# How a nanobody meets a Verrucomicrobiota metallopeptidase family protein

The starting design is a 117-residue nanobody that rests against its target, a metallopeptidase family protein from Verrucomicrobiota, using all three CDR loops and part of its framework.

Target: MHPRLLRLAKTEVQRALERLPPEVREAAEECAVSFEDLAEALEGDDTLEEDILGLFEGFSRLDPLPGAPDEMPCIRLFLDSIWEHVGGNVRRYRREVRITWLHELGHYLGWGEEEVEALGLG

Starting design: EVQLVESGGGLVQPGGSLTLSCAASGFTTGMTHTAWYRQAPGKKRELVAYIYKDHFTFYMKSVKGRFTISRDNAKNSVYLQMNSLRAEDTAVYYCAALGIYTPRIYWGQGTLVTVSS

Here is the predicted structure of the unmutated complex.
């Protein structure tokens, strides 16, 4: 894990969390965040897409998915993949971390595409 | 180093109760996403109960209403109160906590619960 990418990602997720309405923020905190390297994750999980940026795993807060997941809720952020996706631009990296986290958070909270877009992803 | 140590397992009759305890040691500030899992012989491990901080909880369907997860922040400990135990609750029970900065679940060693007539 690149230490700078990790530090930046932690900061952006914390900032995004603090900007949520208080009620949403409390619910969002129930879901853990894992900062990962996709290259390493691909070696351990052959179901992952080679260019995935983030993934929500585990039970959903409001509407459990079919097949009732038996894992703790976690948003996985693939920092090397995000960095490559934005072409190594620090400002774009920070924005993409935030956008990816918010998108995956929508899955935990049981939001559809419309609710996720309403969070200002536009 | 982070260590999770379970205790409280044992042999109990159907309808009985047990309380499992999980004590954390090491530099585990922010042990806020914790759970109990179990694994019965010949079956895969399954999530039994989850707690975030001391308010939000989640339970698997078969234990809801019978089991209660709780935490004691002063003791840095998580508990599983198991009531109305059934034979199908027989398993090794594991305490688990999510790592904040790596894709790592910290696991305890497990404590055996046997529910038998």
């Amino acid at each position: 894990m690149h230490p700078r990418l990790l530090r930046l990602a932690k900061t952006e997720v914390q900032r995004a969390l603090e900007r949520l309405p208080p009620e949403v923020r409390e619910a969002a905190e129930e879901c853990a965040v894992s900062f990962e390297d996709l290259a390493e994750a691909l070696e351990g999980d052959d179901t992952l897409e080679e260019d995935i940026l983030g993934l929500f795993e585990g039970f959903s807060r409001l509407d459990p998915l079919p097949g009732a997941p038996d894992e703790m809720p976690c948003i996985r952020l693939f920092l090397d993949s995000i960095w490559e996706h934005v072409g190594g631009n620090v400002r774009r990296y920070r924005r993409e971390v935030r956008i990816t986290w918010l998108h995956e958070l929508g899955h935990y909270l049981g939001w559809g595409e419309e609710e996720v877009e309403a969070l200002g992803l536009g | 180093e982070v260590q999770l140590v379970e205790s409280g397992g044992g042999l109990v009759q159907p309808g009985g109760s047990l309380t499992l305890s999980c004590a954390a040691s090491g530099f585990t500030t922010g042990m806020t996403h914790t759970a109990w899992y179990r694994q019965a012989p010949g079956k895969k491990r399954e999530l039994v109960a989850y707690i975030y901080k001391d308010h939000f909880t989640f339970y698997m369907k078969s234990v809801k209403g019978r089991f209660t997860i709780s935490r004691d922040n002063a003791k840095n400990s998580v508990y599983l109160q198991m009531n109305s135990l059934r034979a199908e609750d027989t398993a090794v029970y594991y305490c688990a906590a999510l790592g904040i900065y790596t894709p790592r679940i910290y696991w305890g060693q497990g404590t055996l619960v046997t529910v038998s007539s």

Numbering is sequential along each chain, with no antibody scheme applied. The binder's Ala35, Tyr37, Tyr50, Leu98 and Ile105 gather around target Met72, while its Leu47, Tyr50, Phe56 and Phe58 meet target Phe59. Binder His33 and Tyr52 lie by target Glu29, and CDR3 reaches toward target Lys10 and Phe35.

All structures and binding effects here come from computation, not experiment. Each design makes one substitution in the working design, meaning the best so far.

## CDR3 and the CDR2 aromatics

Problem: What does p.Tyr101Arg do in CDR3?

Solution: It is predicted to diminish binding sharply. The tyrosine rests against target Lys10 and Phe35, whereas the arginine design cannot be placed reliably. Losing the ring and putting a positive charge near a lysine may both hurt.

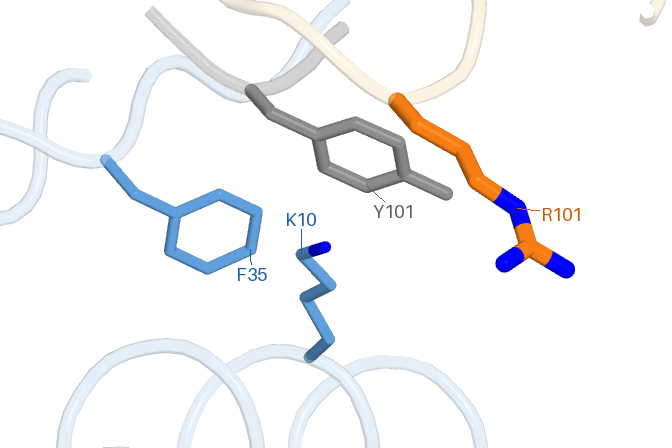
Binder p.Tyr101Arg overlaid on the earlier pose, with the old side chain gray, the new one orange, and target Lys10 and Phe35 blue. Each close-up shows one of several predicted models, with close polar atoms joined by dashes; a bond that most other predictions lack is treated as absent in the text.

Problem: How does p.Pro103Trp, further along CDR3, fare?

Solution: This substitution is predicted to diminish binding. Proline only grazes target Ser34, Phe35 and Glu36, yet with tryptophan the binding arrangement becomes uncertain. Proline's compact, rigid ring may help shape the loop.

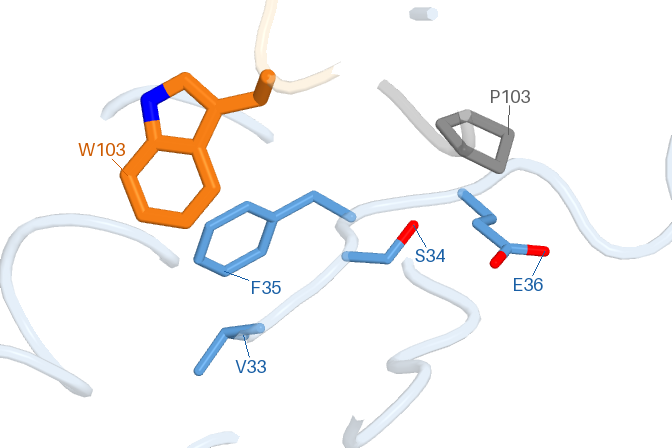
Binder p.Pro103Trp overlaid beside target Ser34, Phe35 and Glu36.

Problem: What follows from p.Tyr50Asn in CDR2?

Solution: Predicted binding is greatly diminished. Tyrosine hydrogen-bonds to the backbone of target Glu30 and nestles against target Phe59, Met72 and Pro73. Asparagine yields no dependable complex, probably because it is too short and polar to fill this space.

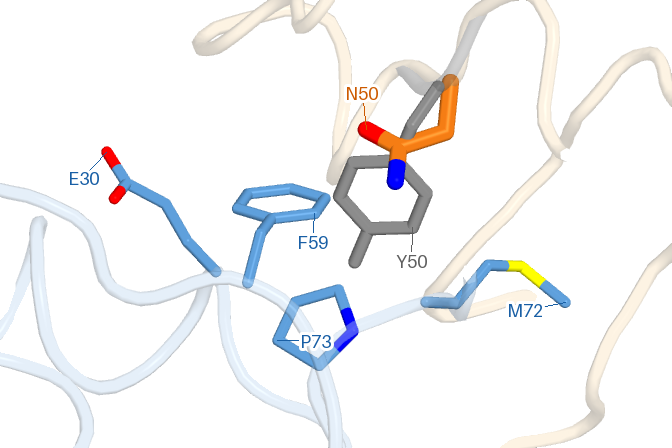
Binder p.Tyr50Asn overlaid among target Glu30, Phe59, Met72 and Pro73.

Problem: What happens with the larger ring of p.Phe56Trp in CDR2?

Solution: It is expected to diminish binding substantially. Phenylalanine lies against target Glu30 and Phe59, while tryptophan leaves the nanobody's placement in doubt. Both are aromatic, so size or shape is the likely difficulty.

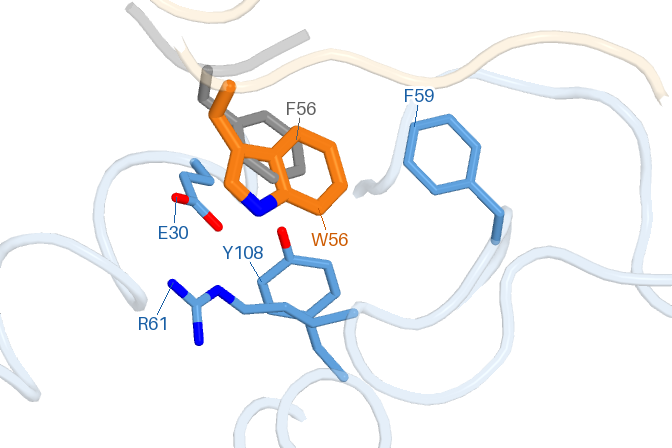
Binder p.Phe56Trp with target Glu30, Phe59, Arg61 and Tyr108.

Problem: How does p.Leu98Gln, at the start of CDR3, affect binding?

Solution: It is predicted to diminish binding severely. Leucine contacts target Ala32 and Met72, and the glutamine design finds no convincing fit. Covering a polar amide with those nonpolar side chains would probably cost it hydrogen bonds to water.

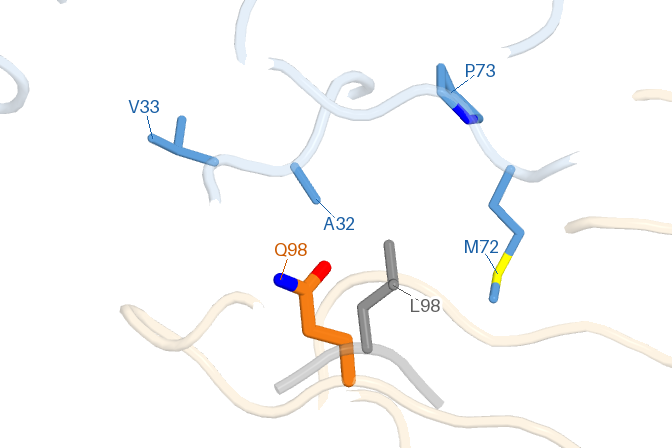
Binder p.Leu98Gln overlaid near target Ala32 and Met72.

Problem: What about p.Tyr50Ile in CDR2?

Solution: Modelled binding is greatly diminished, and the complex is uncertain. Isoleucine is hydrophobic, but it has neither tyrosine's hydroxyl for the target Glu30 backbone nor its broad ring for target Phe59, Met72 and Pro73. Hydrophobicity alone seems insufficient.

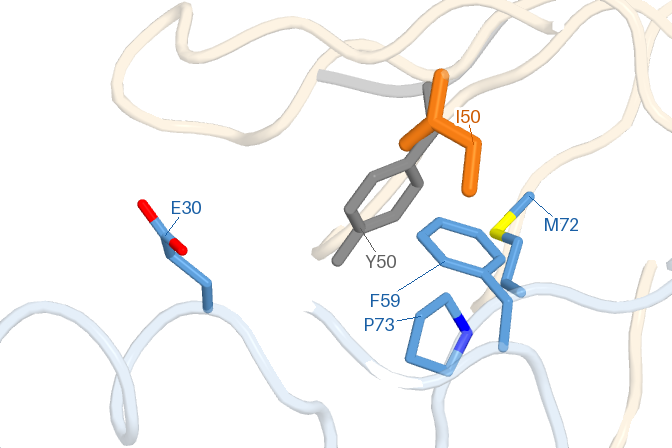
Binder p.Tyr50Ile among target Glu30, Phe59, Met72 and Pro73.

Problem: What does removing a CDR2 hydroxyl with p.Tyr52Phe do?

Solution: It is predicted to boost binding, and Phe52 enters the working design. Both rings lie against target Glu29 and Glu30, so the contacts do not explain the gain. The hydroxyl makes no hydrogen bond to the target, and removing it may spare the cost of partly burying it.

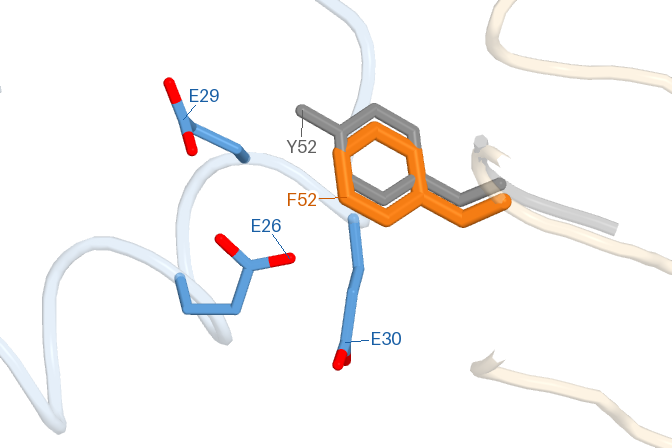
Binder p.Tyr52Phe beside target Glu26, Glu29 and Glu30.

Problem: With Phe52 in place, how does p.Pro103Phe in CDR3 fare?

Solution: It is predicted to diminish binding strongly. Where proline skims target Ser34, Phe35 and Glu36, phenylalanine presses against target Leu6, Lys10 and Phe35. However, binder Leu47 loses target Glu71, and binder Leu98 loses target Met72. As with tryptophan, a bulky ring here may disturb the wider fit.

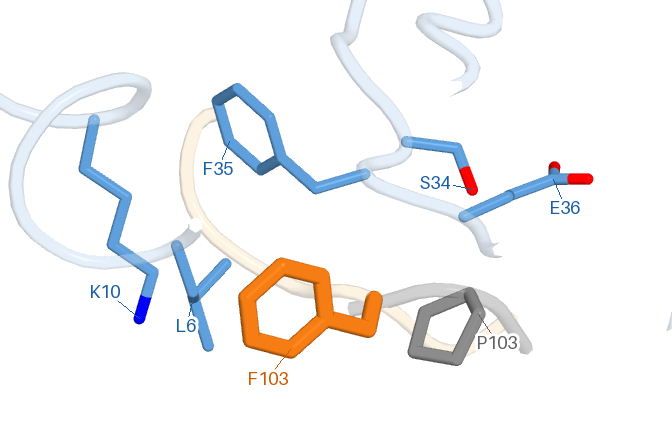
Binder p.Pro103Phe with target Leu6, Lys10 and Phe35.

## Around target Ala32, Phe59 and Met72

Problem: What does a positive charge do in CDR2, through p.Tyr50Arg?

Solution: Computed binding is sharply diminished, with no trustworthy placement. Arginine is long and can donate hydrogen bonds, as tyrosine does to the target Glu30 backbone. Its flexible, charged side chain is nevertheless a likely mismatch for target Phe59, Met72 and Pro73.

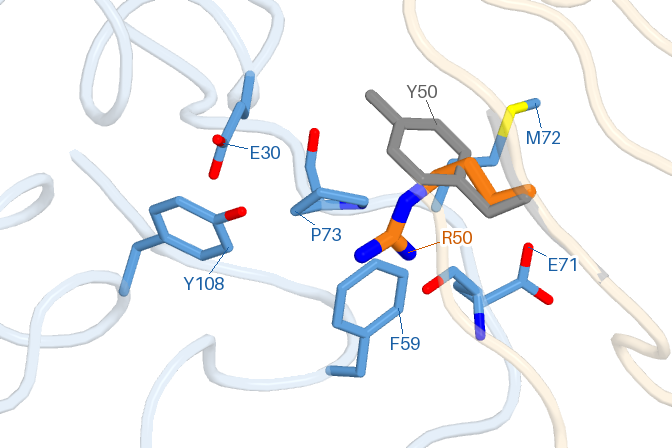
Binder p.Tyr50Arg overlaid among target Glu30, Phe59, Met72 and Pro73.

Problem: How does CDR1 respond to p.His33Asn?

Solution: The substitution is predicted to diminish binding greatly. Histidine hydrogen-bonds to the target Glu29 backbone and touches target Ala32. With asparagine the complex is poorly defined, perhaps because the shorter side chain cannot do both jobs.

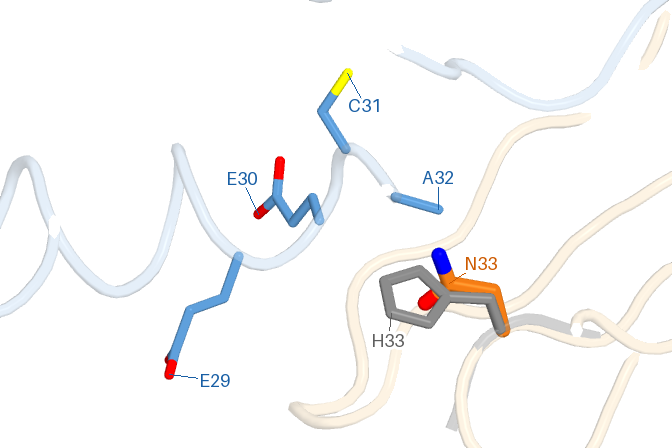
Binder p.His33Asn overlaid beside target Glu29 and Ala32.

Problem: What comes of p.Ile105Phe, late in CDR3?

Solution: Expected binding is severely diminished. In the working design, isoleucine only brushes target Glu71 and Met72, and phenylalanine gives no reliable arrangement. Such light contacts explain little, though the ring may crowd its neighbours.

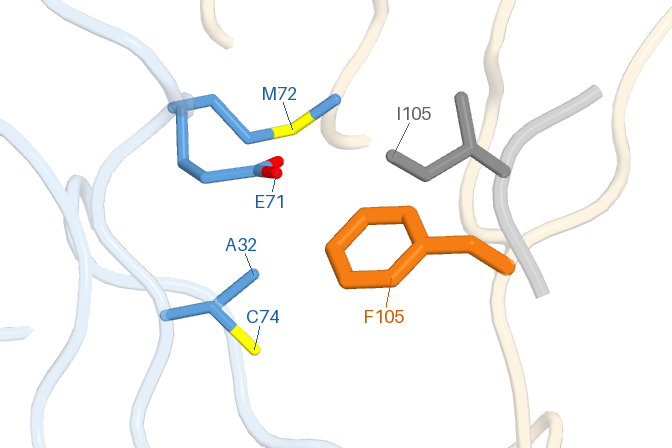
Binder p.Ile105Phe near target Ala32, Glu71, Met72 and Cys74.

Problem: What does p.Phe58Arg do at the end of CDR2?

Solution: It is predicted to boost binding greatly, and Arg58 joins Phe52 in the working design. Phenylalanine contacts target Phe59 and Pro64. Arginine keeps target Phe59, meets target Pro66 and hydrogen-bonds to the target Arg61 backbone. Elsewhere, binder Lys61, Leu98 and Arg104 gain contacts with target Leu65, Cys74 and Ser34, respectively. Arginine plausibly suits this target loop because its long stem offers packing surface while its tip can reach a backbone carbonyl.

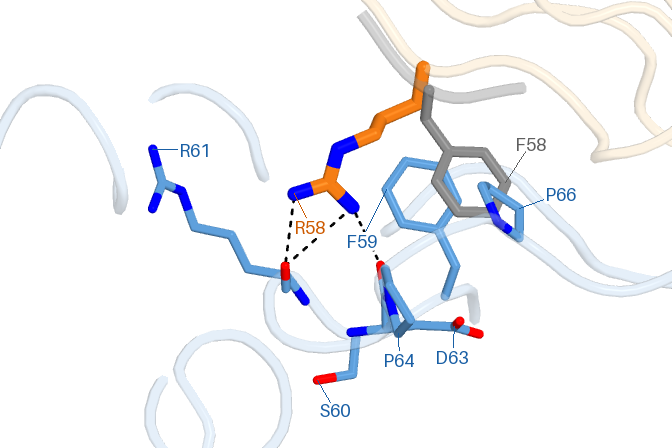
Binder p.Phe58Arg with target Phe59, Arg61, Pro64 and Pro66.

## The target's strands and neighbouring helices

Problem: What is the effect of p.Arg104Phe in CDR3?

Solution: It is predicted to diminish binding sharply. Arginine forms a salt bridge with target Glu57 and lies against target Ser34, Cys74 and Arg76, despite the latter's like charge. Phenylalanine holds no lasting contact. Other contacts rearrange: binder Leu47 trades target Asp70 for Pro69, for example, and binder Tyr37 loses its packing against target Met72. The salt bridge and packing seem to outweigh the nearby repulsion.

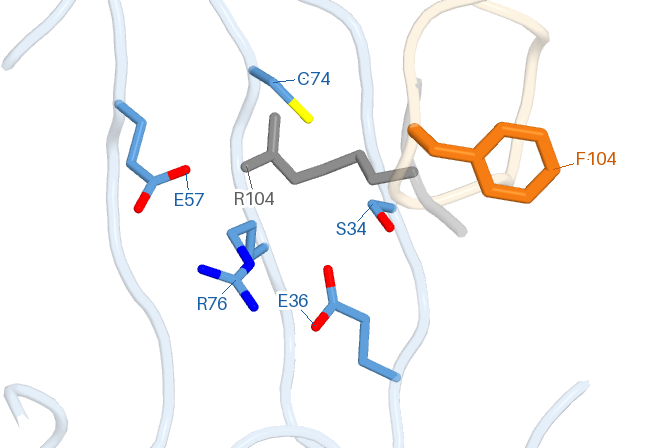
Binder p.Arg104Phe with target Ser34, Glu57, Cys74 and Arg76.

Problem: How does p.His33Asn in CDR1 fare now that the binder carries Arg58?

Solution: Predicted binding is again greatly diminished, and the placement is unreliable. Histidine's hold on the target Glu29 backbone and target Ala32 appears to matter in this background too.

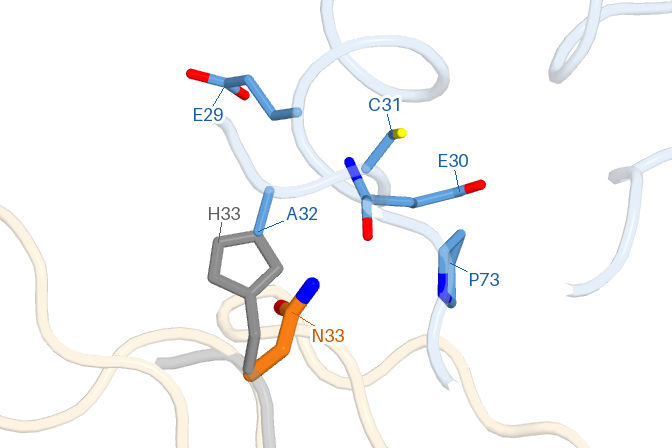
Binder p.His33Asn overlaid near target Glu29, Ala32 and Pro73.

Problem: What happens with p.Ile100Thr in CDR3?

Solution: It is expected to diminish binding strongly. Isoleucine rests against target Phe35, and their backbones share a hydrogen bond. Threonine keeps no consistent contact. Binder Thr102 and Pro103 pick up target Ser34 and Glu36, respectively, but binder Arg104 loses contacts, including its salt bridge to target Glu57. The hydrophobic side chain may hold this stretch of backbone in register.

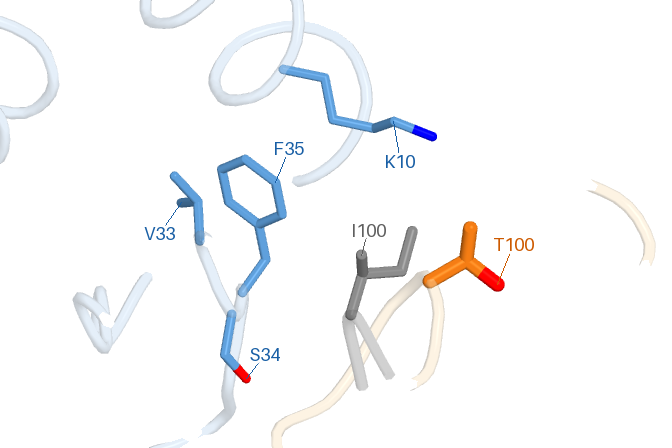
Binder p.Ile100Thr beside target Lys10, Val33, Ser34 and Phe35.

Problem: What does p.Tyr50Ile do in a CDR2 containing Phe52 and Arg58?

Solution: Once more, it is predicted to diminish binding severely, leaving no credible complex. The neighbouring substitutions apparently cannot replace tyrosine's bond to the target Glu30 backbone or its fit against target Phe59, Met72 and Pro73.

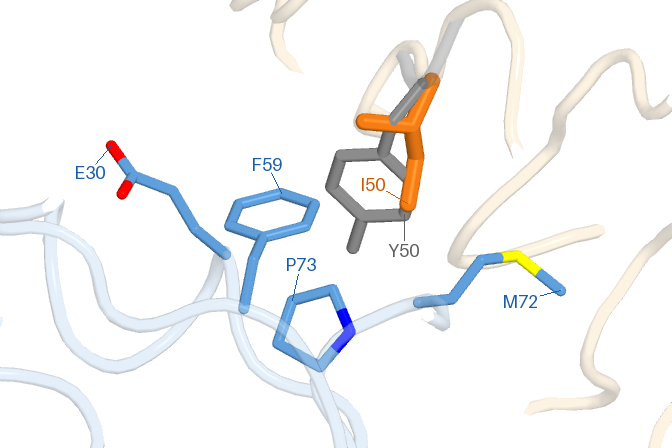
Binder p.Tyr50Ile overlaid among target Glu30, Phe59, Met72 and Pro73.

Problem: What follows from p.Tyr101Gly in CDR3?

Solution: Modelled binding is greatly diminished. In the working design, tyrosine touches target Leu6 and hydrogen-bonds to target Lys10. Glycine bonds to that lysine through its backbone, but the nanobody shifts. Gains include a salt bridge from binder Lys44 to target Asp70, while binder Ala35 loses target Met72 and binder Arg58 loses its bond to target Arg61. Together with the arginine result here, this suggests the ring helps seat the binder.

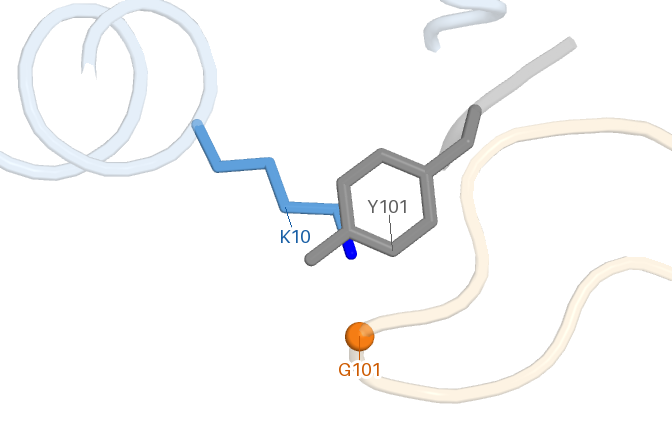
Binder p.Tyr101Gly beside target Lys10, with the old binder laid onto the new pose.

Problem: How does p.Phe52Lys in CDR2 turn out?

Solution: It is predicted to diminish binding sharply. Phenylalanine lies against target Glu29 and Glu30, yet lysine, despite its complementary charge, leaves the complex uncertain. This site seems to favor a flat ring, perhaps because glutamates also offer nonpolar carbon stems.

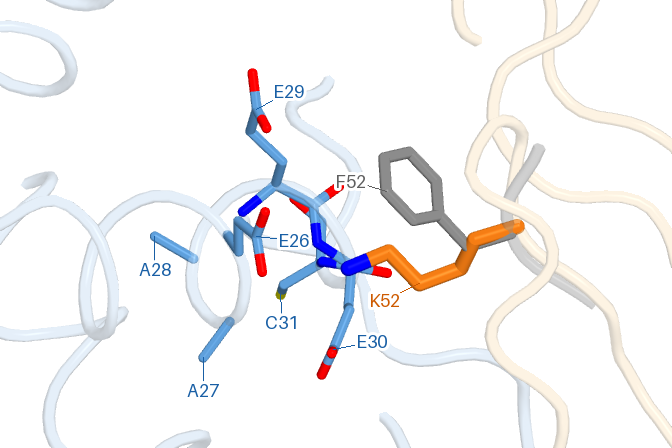
Binder p.Phe52Lys overlaid beside target Glu26, Glu29 and Glu30.

## The whole interface

The best design carries p.Tyr52Phe and p.Phe58Arg, which together are predicted to boost binding greatly over the start. Its interface is modelled with confidence.

Final design: EVQLVESGGGLVQPGGSLTLSCAASGFTTGMTHTAWYRQAPGKKRELVAYIFKDHFTRYMKSVKGRFTISRDNAKNSVYLQMNSLRAEDTAVYYCAALGIYTPRIYWGQGTLVTVSS

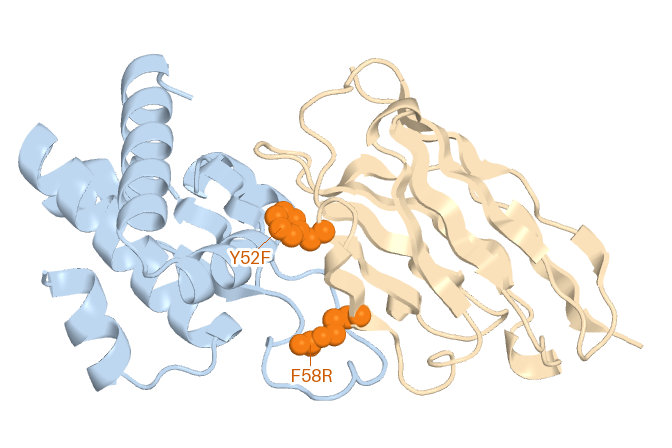
The final complex, with the target pale blue, the binder pale orange, and binder Phe52 and Arg58 as orange spheres.

The predictions favor a binder that covers target Phe59 and Met72 with closely fitting, largely nonpolar side chains. Binder Tyr50 is central, combining an aromatic face with a hydrogen bond to the target backbone, and asparagine, isoleucine and arginine all fall far short. Nearby, the binder does better with histidine at 33, leucine at 98 and phenylalanine at 52 and 56. Its Ala35, Tyr37 and Leu47 also contact this patch, though no substitution tests them.

Further out, the predictions favor binder arginines with specific partners: Arg58 for the target Arg61 backbone and Arg104 for target Glu57. In CDR3 they favor hydrophobic Ile100 against target Phe35 and aromatic, hydrogen-bonding Tyr101 by target Leu6 and Lys10.

They argue against extra aromatic bulk at binder positions 56, 103 and 105, polar replacements at 98 and 100, and lysine at 52 merely because acidic residues are near. A new contact is best judged alongside whatever the rest of the modelled interface loses.